The target is a Rho-GAP domain-containing protein from Betaproteobacteria; the binder is a nanobody.

Target sequence: MSTAGLFSRTGVRYEVALDVLGAIIAHHSEQIAIERDKPQPDENAIKVAELAKSSLRDLREALEPDDEDGIESVIQRFGQQARDLYASN
Starting nanobody sequence: QVQLQESGGGLVQAGGSLRLSCAGSGRISDFFIVAWFRQAPGKEREFVSSIDWGSGSPVYRDSVKGRFTIARDNAANAVYLQMNSLKPEDTAVYYCAALDVIPTSPYWGQGTQVTVSS

A model of the two together, with the target as the first chain:
């Protein structure tokens, strides 16, 4: 990403979208680790979190800095959930 | 508020086919993933298949790959599980689940019975 792209509105929104996805991915990684440390882990709960994490990771890796529609879609679709994670922490 | 309704279960002979449907009373498209789980008597509920609502990308447990196909229908606000080449070990109650991005508490349907006779 260029310096000009970093300071543009699209560049700022791209970083916001990556941060949104990253926060949710991190939450699932933490929940999986917590569940695996239990005496009898719930394998279905782990599988659900792994499905979510894998899909979000693929989306984050595929998102391009010049894809304005994709960037805004991520923020609109996932932004509230990420904000809720920060509020509860 | 989403209420999920499964349908399409029944009794079928081994080698036969069934198509399960999962429809939401609410906006199932607001969820991140829609998944099928199943539970045989005396066993733990297990994952069968899922679909990412946004991308349409499916996931399958190994034992059903090539036999089951999951698909979404955006217009009908529904997800389908096509089950081919059914085996007696596929006998279970099949549950639809709608999973949010933070899936600590999925919405579950009531289940539909699938019985595969030998």
């Amino acid at each position: 990403m260029s310096t000009a792209g970093l300071f543009s509105r699209t560049g700022v929104r791209y970083e916001v979208a990556l941060d949104v996805l990253g926060a949710i991915i991190a939450h699932h990684s933490e929940q999986i680790a917590i569940e695996r440390d239990k005496p009898q882990p719930d394998e279905n709960a782990i599988k659900v979190a792994e499905l979510a994490k894998s899909s979000l990771r693929d989306l984050r890796e595929a998102l391009e800095p010049d894809d304005e529609d994709g960037i805004e879609s991520v923020i609109q679709r996932f932004g509230q959930q990420a904000r809720d994670l920060y509020a509860s922490n | 508020q989403v209420q999920l309704q499964e349908s399409g279960g029944g009794l079928v002979q081994a080698g036969g086919s069934l198509r399960l449907s999962c429809a939401g009373s609410g906006r199932i498209s607001d969820f991140f993933i829609v998944a099928w789980f199943r539970q045989a008597p005396g066993k733990e509920r297990e994952f069968v298949s899922s679909i990412d609502w946004g991308s349409g990308s499916p996931v399958y447990r190994d034992s059903v790959k090539g036999r089951f196909t999951i698909a979404r229908d955006n217009a009908a606000n529904a997800v389908y599980l096509q089950m081919n080449s059914l085996k007696p070990e596929d006998t279970a109650v099949y549950y639809c689940a709608a999973l949010d991005v933070i899936p600590t508490s999925p919405y579950w349907g009531q289940g539909t019975q699938v019985t595969v006779s030998s």

Every structure and every effect on binding described here is computed by a prediction model, not measured in a laboratory.

The first step is Asp52Glu, in CDR2, the second of the nanobody's three binding loops (residues are numbered sequentially along each chain as shown). Predicted binding is essentially unchanged, so the starting design remains the running best. Asp52 sits at the edge of the contact, only just reaching target Ser55, and Glu52 does the same. The likely reason is that both side chains are acidic, so the extra length changes little.

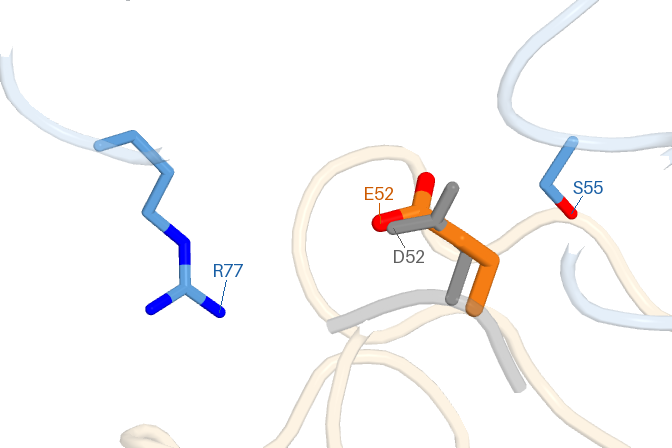
Close-up of Asp52Glu, with the old side chain in gray, the new one in orange and target residues Ser55 and Arg77 in blue. These views use one predicted model apiece and draw its polar contacts as dashes; the text goes by what most predictions agree on, which may be fewer bonds.

Next come Ser50Ala + Leu99Gly, one substitution in CDR2 and one in CDR3. Together they are predicted to weaken binding severely, and the running best stays. Before the change, Ser50 lies against target Leu51 and Leu99 against target Val48; afterwards neither new residue can be placed reliably. Glycine has no side chain with which to replace leucine's greasy contact, which may be part of the cause, but the pair was not separated.

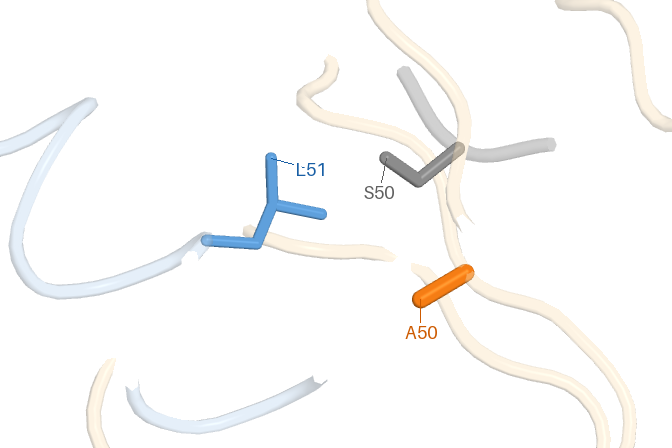
Close-up of Ser50Ala beside target residue Leu51.

At Phe32, in CDR1, the substitution is Phe32Leu. Predicted binding is unchanged, to within a small margin, and the design is not carried forward. Phe32 rests among target Ala52, Ser55, Leu56 and Phe78, whereas Leu32 keeps only Ala52 and Leu56. Leucine is smaller but still nonpolar, which probably lets it stand in for the aromatic ring on this greasy surface.

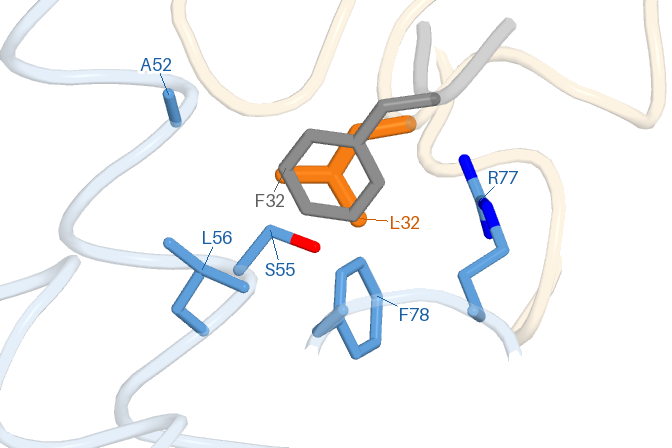
Close-up of Phe32Leu with target residues Ala52, Ser55, Leu56, Arg77 and Phe78.

The same position then takes a shorter side chain, Phe32Val. Again predicted binding is about the same, and the starting design stays in place. Val32 has no steady partner on the target, and Val101, Ile102 and Pro103 each lose a contact. Neighboring Phe31, however, now leans on target Leu59, Arg77 and Phe78. One nonpolar residue perhaps covers for the other here.

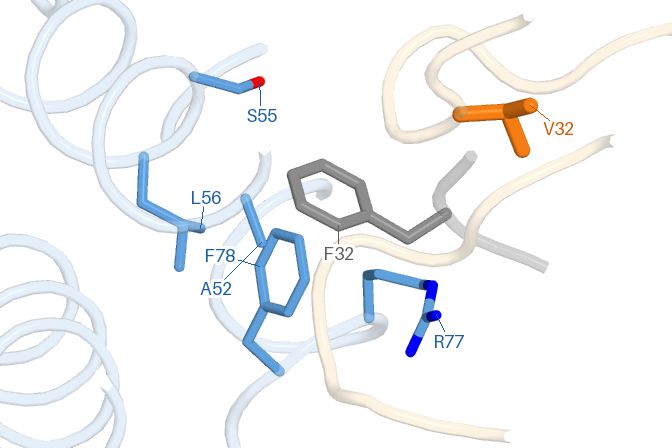
Close-up of Phe32Val with target residues Ala52, Ser55, Leu56, Arg77 and Phe78.

Phe31Asp + Val101Trp changes CDR1 and CDR3 at once. This step is predicted to weaken binding severely, leaving the running best as it was. Phe31 had only grazed target Arg77, but Val101 nestles against target Ile24, Leu56 and Phe78, and its backbone hydrogen-bonds to His28. Neither replacement settles into a reliable position. Tryptophan may simply be too large for the space valine fills, though the aspartate could share the blame.

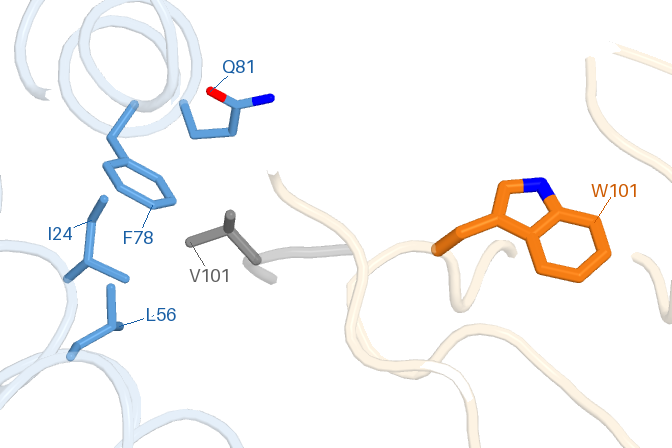
Close-up of Val101Trp, laid onto the earlier design's pose, with target residues Ile24, Leu56, Phe78 and Gln81.

Val101Lys tests that CDR3 position alone. Predicted binding is reduced, and the substitution is not kept. Lys101 gives up valine's contacts with Ile24, Leu56 and Phe78, and its backbone hydrogen bond moves from His28 to Gln81. Ile33, Pro103 and Trp108 pick up new neighbors on the target, evidently without making good the loss. A charged side chain is a poor match for the nonpolar residues that valine had covered.

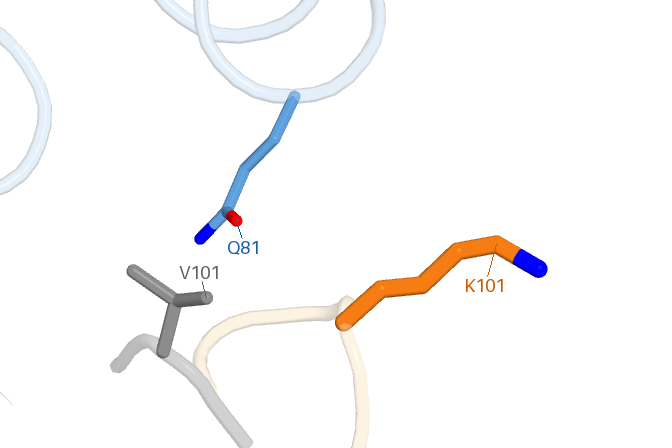
Close-up of Val101Lys, with the old binder laid onto the new pose and target residue Gln81 drawn.

Two adjacent CDR3 residues change in Ile102Thr + Pro103Trp. Predicted binding comes out level with the running best, which therefore stays. Ile102 touches target Ile24, His27, Gln81 and Leu85, while Thr102 retains only Gln81. Pro103 had lain against His28 and Val48; Trp103 sits on Gln31 instead. The large aromatic side chain may compensate for what the smaller, more polar threonine gives up, but the pair cannot settle that.

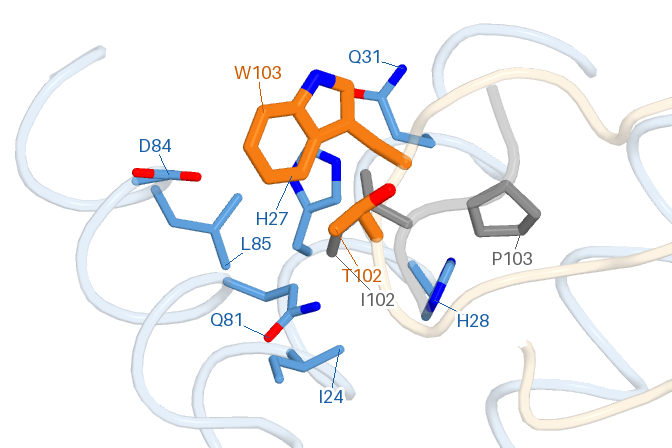
Close-up of Ile102Thr and Pro103Trp with target residues Ile24, His27, His28, Gln31, Gln81, Asp84 and Leu85.

Phe31Lys + Pro103Met again pairs CDR1 with CDR3. The combination is predicted to weaken binding, and the starting design is retained. Neither Lys31 nor Met103 is placed with confidence, so proline's contacts with His28 and Val48 can no longer be relied on. A positive charge near target Arg77 is plausibly unwelcome, although methionine's share remains unknown.

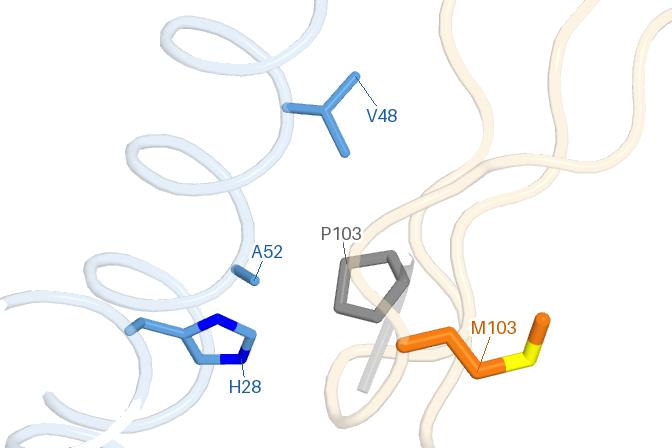
Close-up of Pro103Met with target residues His28, Val48 and Ala52.

In Ile33Trp + Ile102Gln, one isoleucine in CDR1 and one in CDR3 are replaced. Predicted binding is reduced, so nothing is carried forward. Ile33 had rested on target Leu51, and Ile102 on Ile24, His27, Gln81 and Leu85; the model gives neither new side chain a dependable position. Bulk at 33 and polarity at 102 are both reasonable suspects, and this step does not tell them apart.

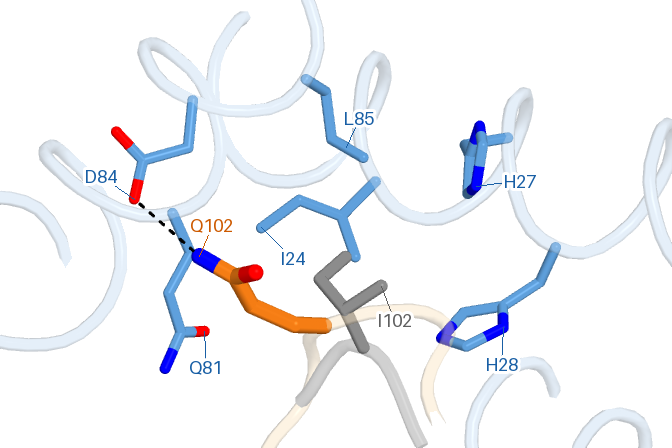
Close-up of Ile102Gln with target residues Ile24, His27, His28, Gln81, Asp84 and Leu85.

Ile33Val + Ser50Thr makes two modest changes, in CDR1 and CDR2. Together they are predicted to weaken binding, and the running best is untouched. Val33 moves from Leu51 to Ala52, while Thr50 keeps serine's contact with Leu51. The whole pose shifts: Asp100 gains a hydrogen bond to Gln81, Pro106 meets Ala45 and Trp108 meets Asn44, but Pro103 leaves Val48. These contacts do not clearly explain the decline.

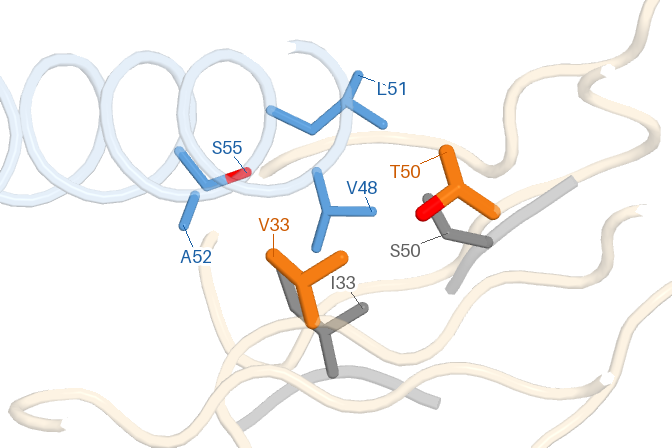
Close-up of Ile33Val and Ser50Thr with target residues Val48, Leu51, Ala52 and Ser55.

Phe31Ala trims the CDR1 phenylalanine to a methyl group. Predicted binding is improved, and this design becomes the running best. Both Phe31 and Ala31 do no more than brush target Arg77, so the contacts hardly account for the gain. One inference is that a large aromatic side chain earning so little at the interface is better made small.

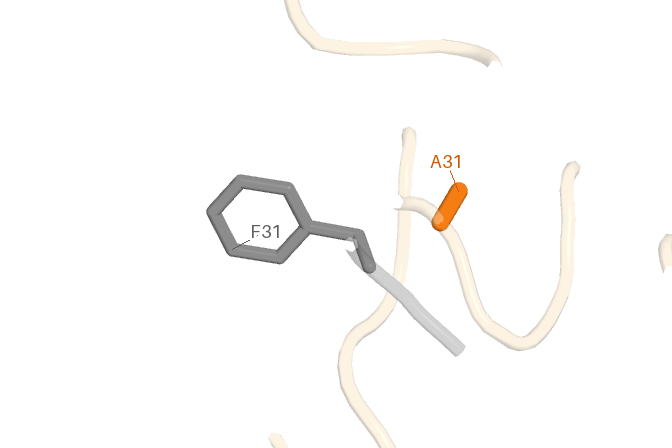
Close-up of Phe31Ala, where no target residue lies close enough to be drawn.

With Ala31 in place, CDR3 takes Pro103Ser. This step is predicted to strengthen binding and becomes the new running best. Pro103's contacts with His28 and Val48 shrink to a light touch on His28, yet the pose shifts. Phe32 now reaches Arg77, Ile33 reaches Val48 and Phe37 reaches Lys47, while Ser50 loses Leu51 and Val101 loses Leu56. The benefit may come from this resettling more than from serine's own contacts.

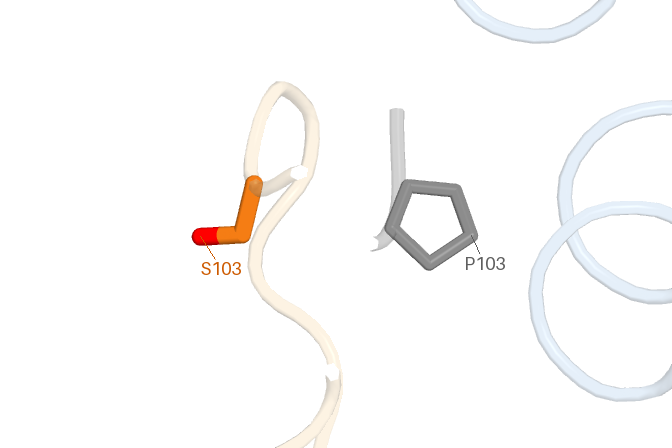
Close-up of Pro103Ser, with the old binder laid onto the new pose and no target residue close enough to be drawn.

Phe32Thr returns to CDR1. It is predicted to weaken binding severely, and the running best holds. Phe32 now lies against target Ala52, Leu56, Arg77 and Phe78; Thr32 has no steady partner at all. Ala31 gains Phe78 and Pro106 gains Val48, but Ile33 loses Val48. Threonine's polar hydroxyl probably suits this nonpolar patch badly, since valine, of similar size, had cost little in the starting design.

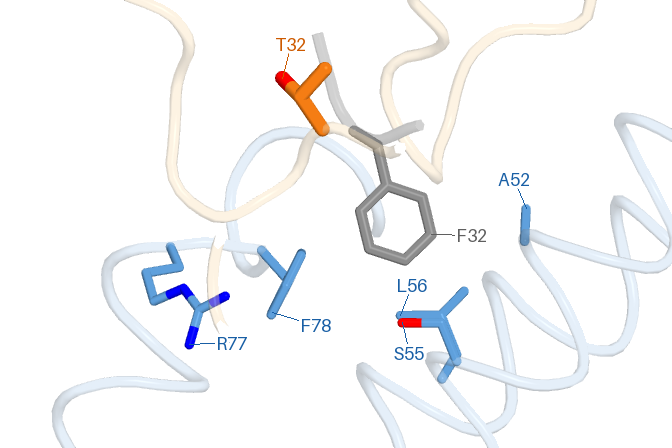
Close-up of Phe32Thr with target residues Ala52, Ser55, Leu56, Arg77 and Phe78.

Phe32Leu appears again, this time on the altered background. Predicted binding is improved, and Leu32 is carried forward. It keeps Ala52, Leu56 and Phe78 and gives up Arg77. Around it, the backbone of Ala31 hydrogen-bonds to Arg77, Asp52 settles against Ser55 and Leu99 reaches His28, although Asp52 loses a salt bridge with Arg77. The same substitution was neutral earlier, so its value seems to depend on the surrounding changes.

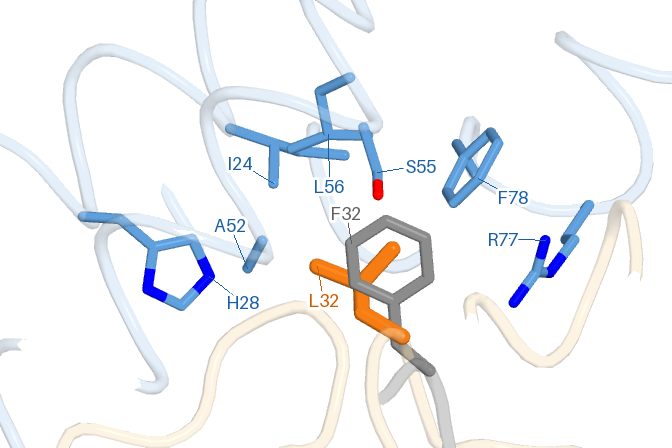
Close-up of Phe32Leu on the updated design, with target residues Ile24, His28, Ala52, Ser55, Leu56, Arg77 and Phe78.

In CDR2, Gly54Ile gives a residue without a side chain a sizeable nonpolar one. Predicted binding is unchanged, give or take a little, and the running best stays. Gly54 only skims Arg77, whereas Ile54 lies on target Ser55, Leu56 and Leu59, and the backbone of Trp53 gains a hydrogen bond to Arg77. Ile33 loses Val48, which may offset part of the new greasy contact.

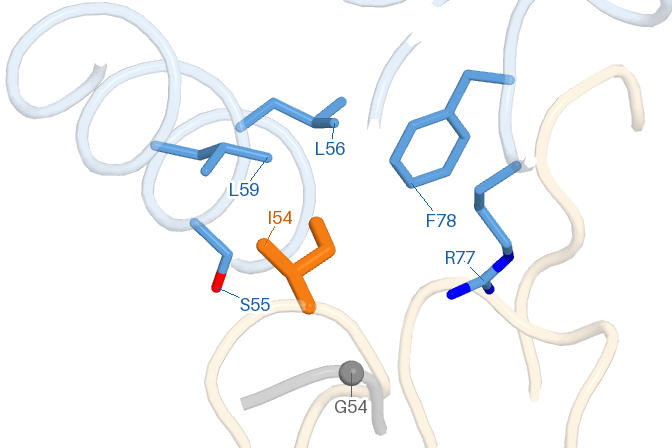
Close-up of Gly54Ile with target residues Ser55, Leu56, Leu59, Arg77 and Phe78.

Ser103Arg puts a long, charged side chain where the CDR3 serine now sits. Predicted binding is reduced, so Ser103 remains. Its backbone had hydrogen-bonded to target His27; Arg103 merely skirts His27 and His28, and Ile102 loses Leu85. The bulk or charge of arginine likely disturbs this part of the loop.

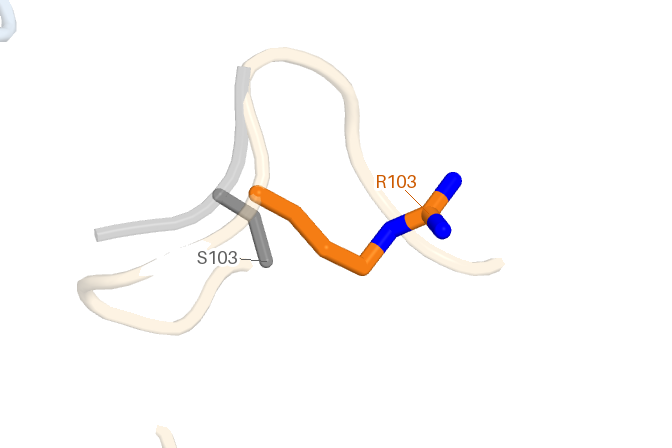
Close-up of Ser103Arg, where no target residue lies close enough to be drawn.

Ile28Leu + Trp53Met alters CDR1 and CDR2 together. The pair is predicted to strengthen binding, and both substitutions enter the running best. Residue 28 has no steady target contact before or after. Trp53 had none either, and Met53 just reaches Arg77, while Leu32 gains His28. Such small differences do not really explain the result, nor show which substitution matters.

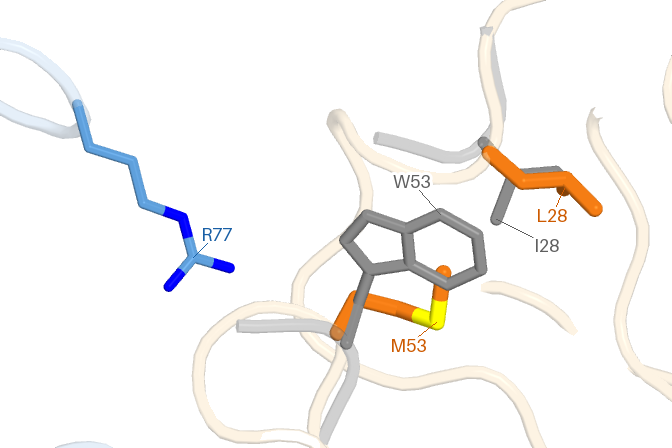
Close-up of Trp53Met and Ile28Leu with target residue Arg77.

Asp52Ser revisits the CDR2 acid. It is predicted to weaken binding, and Asp52 is kept. The aspartate both hydrogen-bonds to target Ser55 and lies against it; Ser52 keeps the hydrogen bond but not the closer packing, even as the backbone of Ser29 gains a hydrogen bond to Arg77. Losing a negative charge close to Arg77 is a likely cost, and it fits the neutral result with glutamate, which preserves that charge.

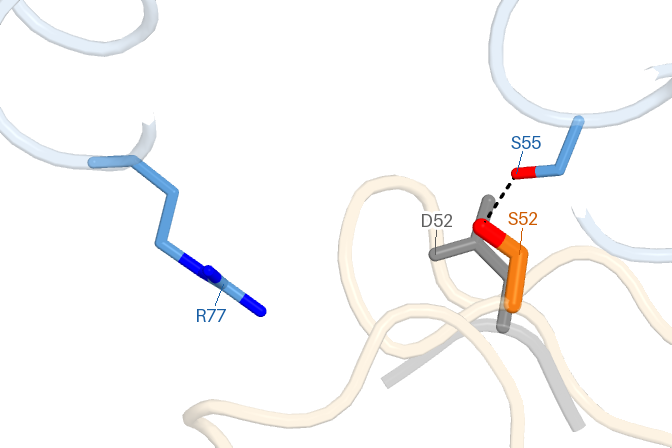
Close-up of Asp52Ser with target residues Ser55 and Arg77.

Gly54Ile + Asp100Gly joins the earlier CDR2 substitution to one in CDR3. Predicted binding is improved, and the design replaces the running best. Ile54 now rests on target Leu59 and Phe78, where Gly54 had only neared Arg77. Residue 100 stays at the margin of His28 either way, and Phe37 loses Lys47. Greasy contact from Ile54 is a plausible contributor, but that substitution was neutral alone, so the gain may depend on Gly100 or on the pair.

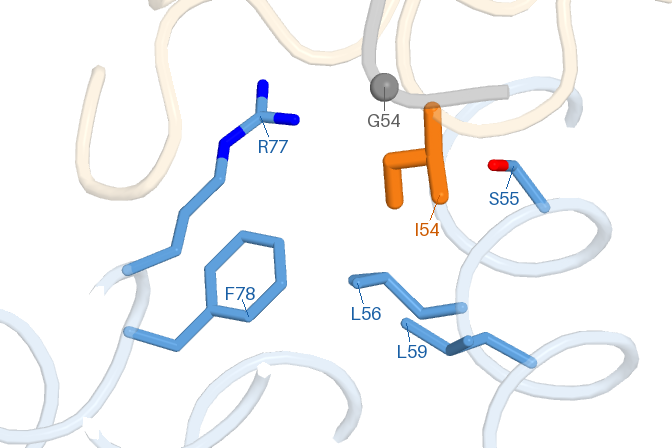
Close-up of Gly54Ile with target residues Ser55, Leu56, Leu59, Arg77 and Phe78.

This last design is the overall best, and it is predicted to bind far more strongly than the starting one. It carries Ile28Leu, Phe31Ala, Phe32Leu, Trp53Met, Gly54Ile, Asp100Gly and Pro103Ser.

Final nanobody sequence: QVQLQESGGGLVQAGGSLRLSCAGSGRLSDALIVAWFRQAPGKEREFVSSIDMISGSPVYRDSVKGRFTIARDNAANAVYLQMNSLKPEDTAVYYCAALGVISTSPYWGQGTQVTVSS

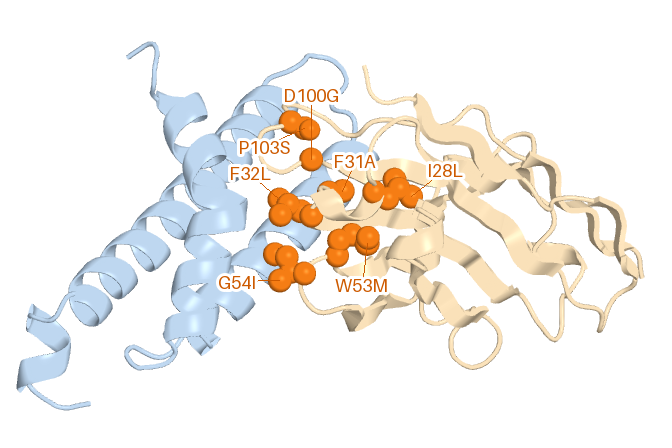
The whole final complex, with the target in pale blue, the binder in pale orange and the side chains that differ from the start shown as orange spheres.

What this target wants, as far as the predictions go, is a nonpolar surface laid across its helices, with a few polar contacts around it. At the center, binder residue 32 favors a nonpolar side chain against Ala52, Leu56 and Phe78: leucine does best in the later background, while threonine is strongly disfavored. Val101 covers Ile24 and Phe78 and hydrogen-bonds to His28 through its backbone; lysine there is unfavorable, and tryptophan is suspect, though it was tried only alongside another change. Ile54 extends the nonpolar contact to Leu59, with a benefit seen only together with Gly100.

Ile33, Leu99 and Ile102 also line the modelled interface, touching Val48, Leu51, Ala52 and Leu85 among others. The predictions favor leaving Ile33 and Leu99 alone, but their replacements were always tested in pairs, so the evidence is indirect. The same holds for Ile102, where one pair was neutral and another unfavorable. Framework residues Phe37 and Phe47 add contacts with Val48 and Leu51 and were never varied.

Near Arg77, the predictions favor an acid at position 52, where aspartate and glutamate are equivalent in the starting design and serine is worse. They also favor a small residue at 31: alanine helps, and in the final model its backbone hydrogen-bonds to Arg77, as does that of Ser29. Lysine and aspartate at 31 appeared only in unfavorable pairs. At 103, serine is preferred to proline and arginine is best avoided; in the final model its backbone, like that of Ile102, hydrogen-bonds to His27. The broad caution is against placing polar or charged side chains over the nonpolar center, and against judging a substitution from a single background, since Phe32Leu went from neutral to helpful as its neighbors changed.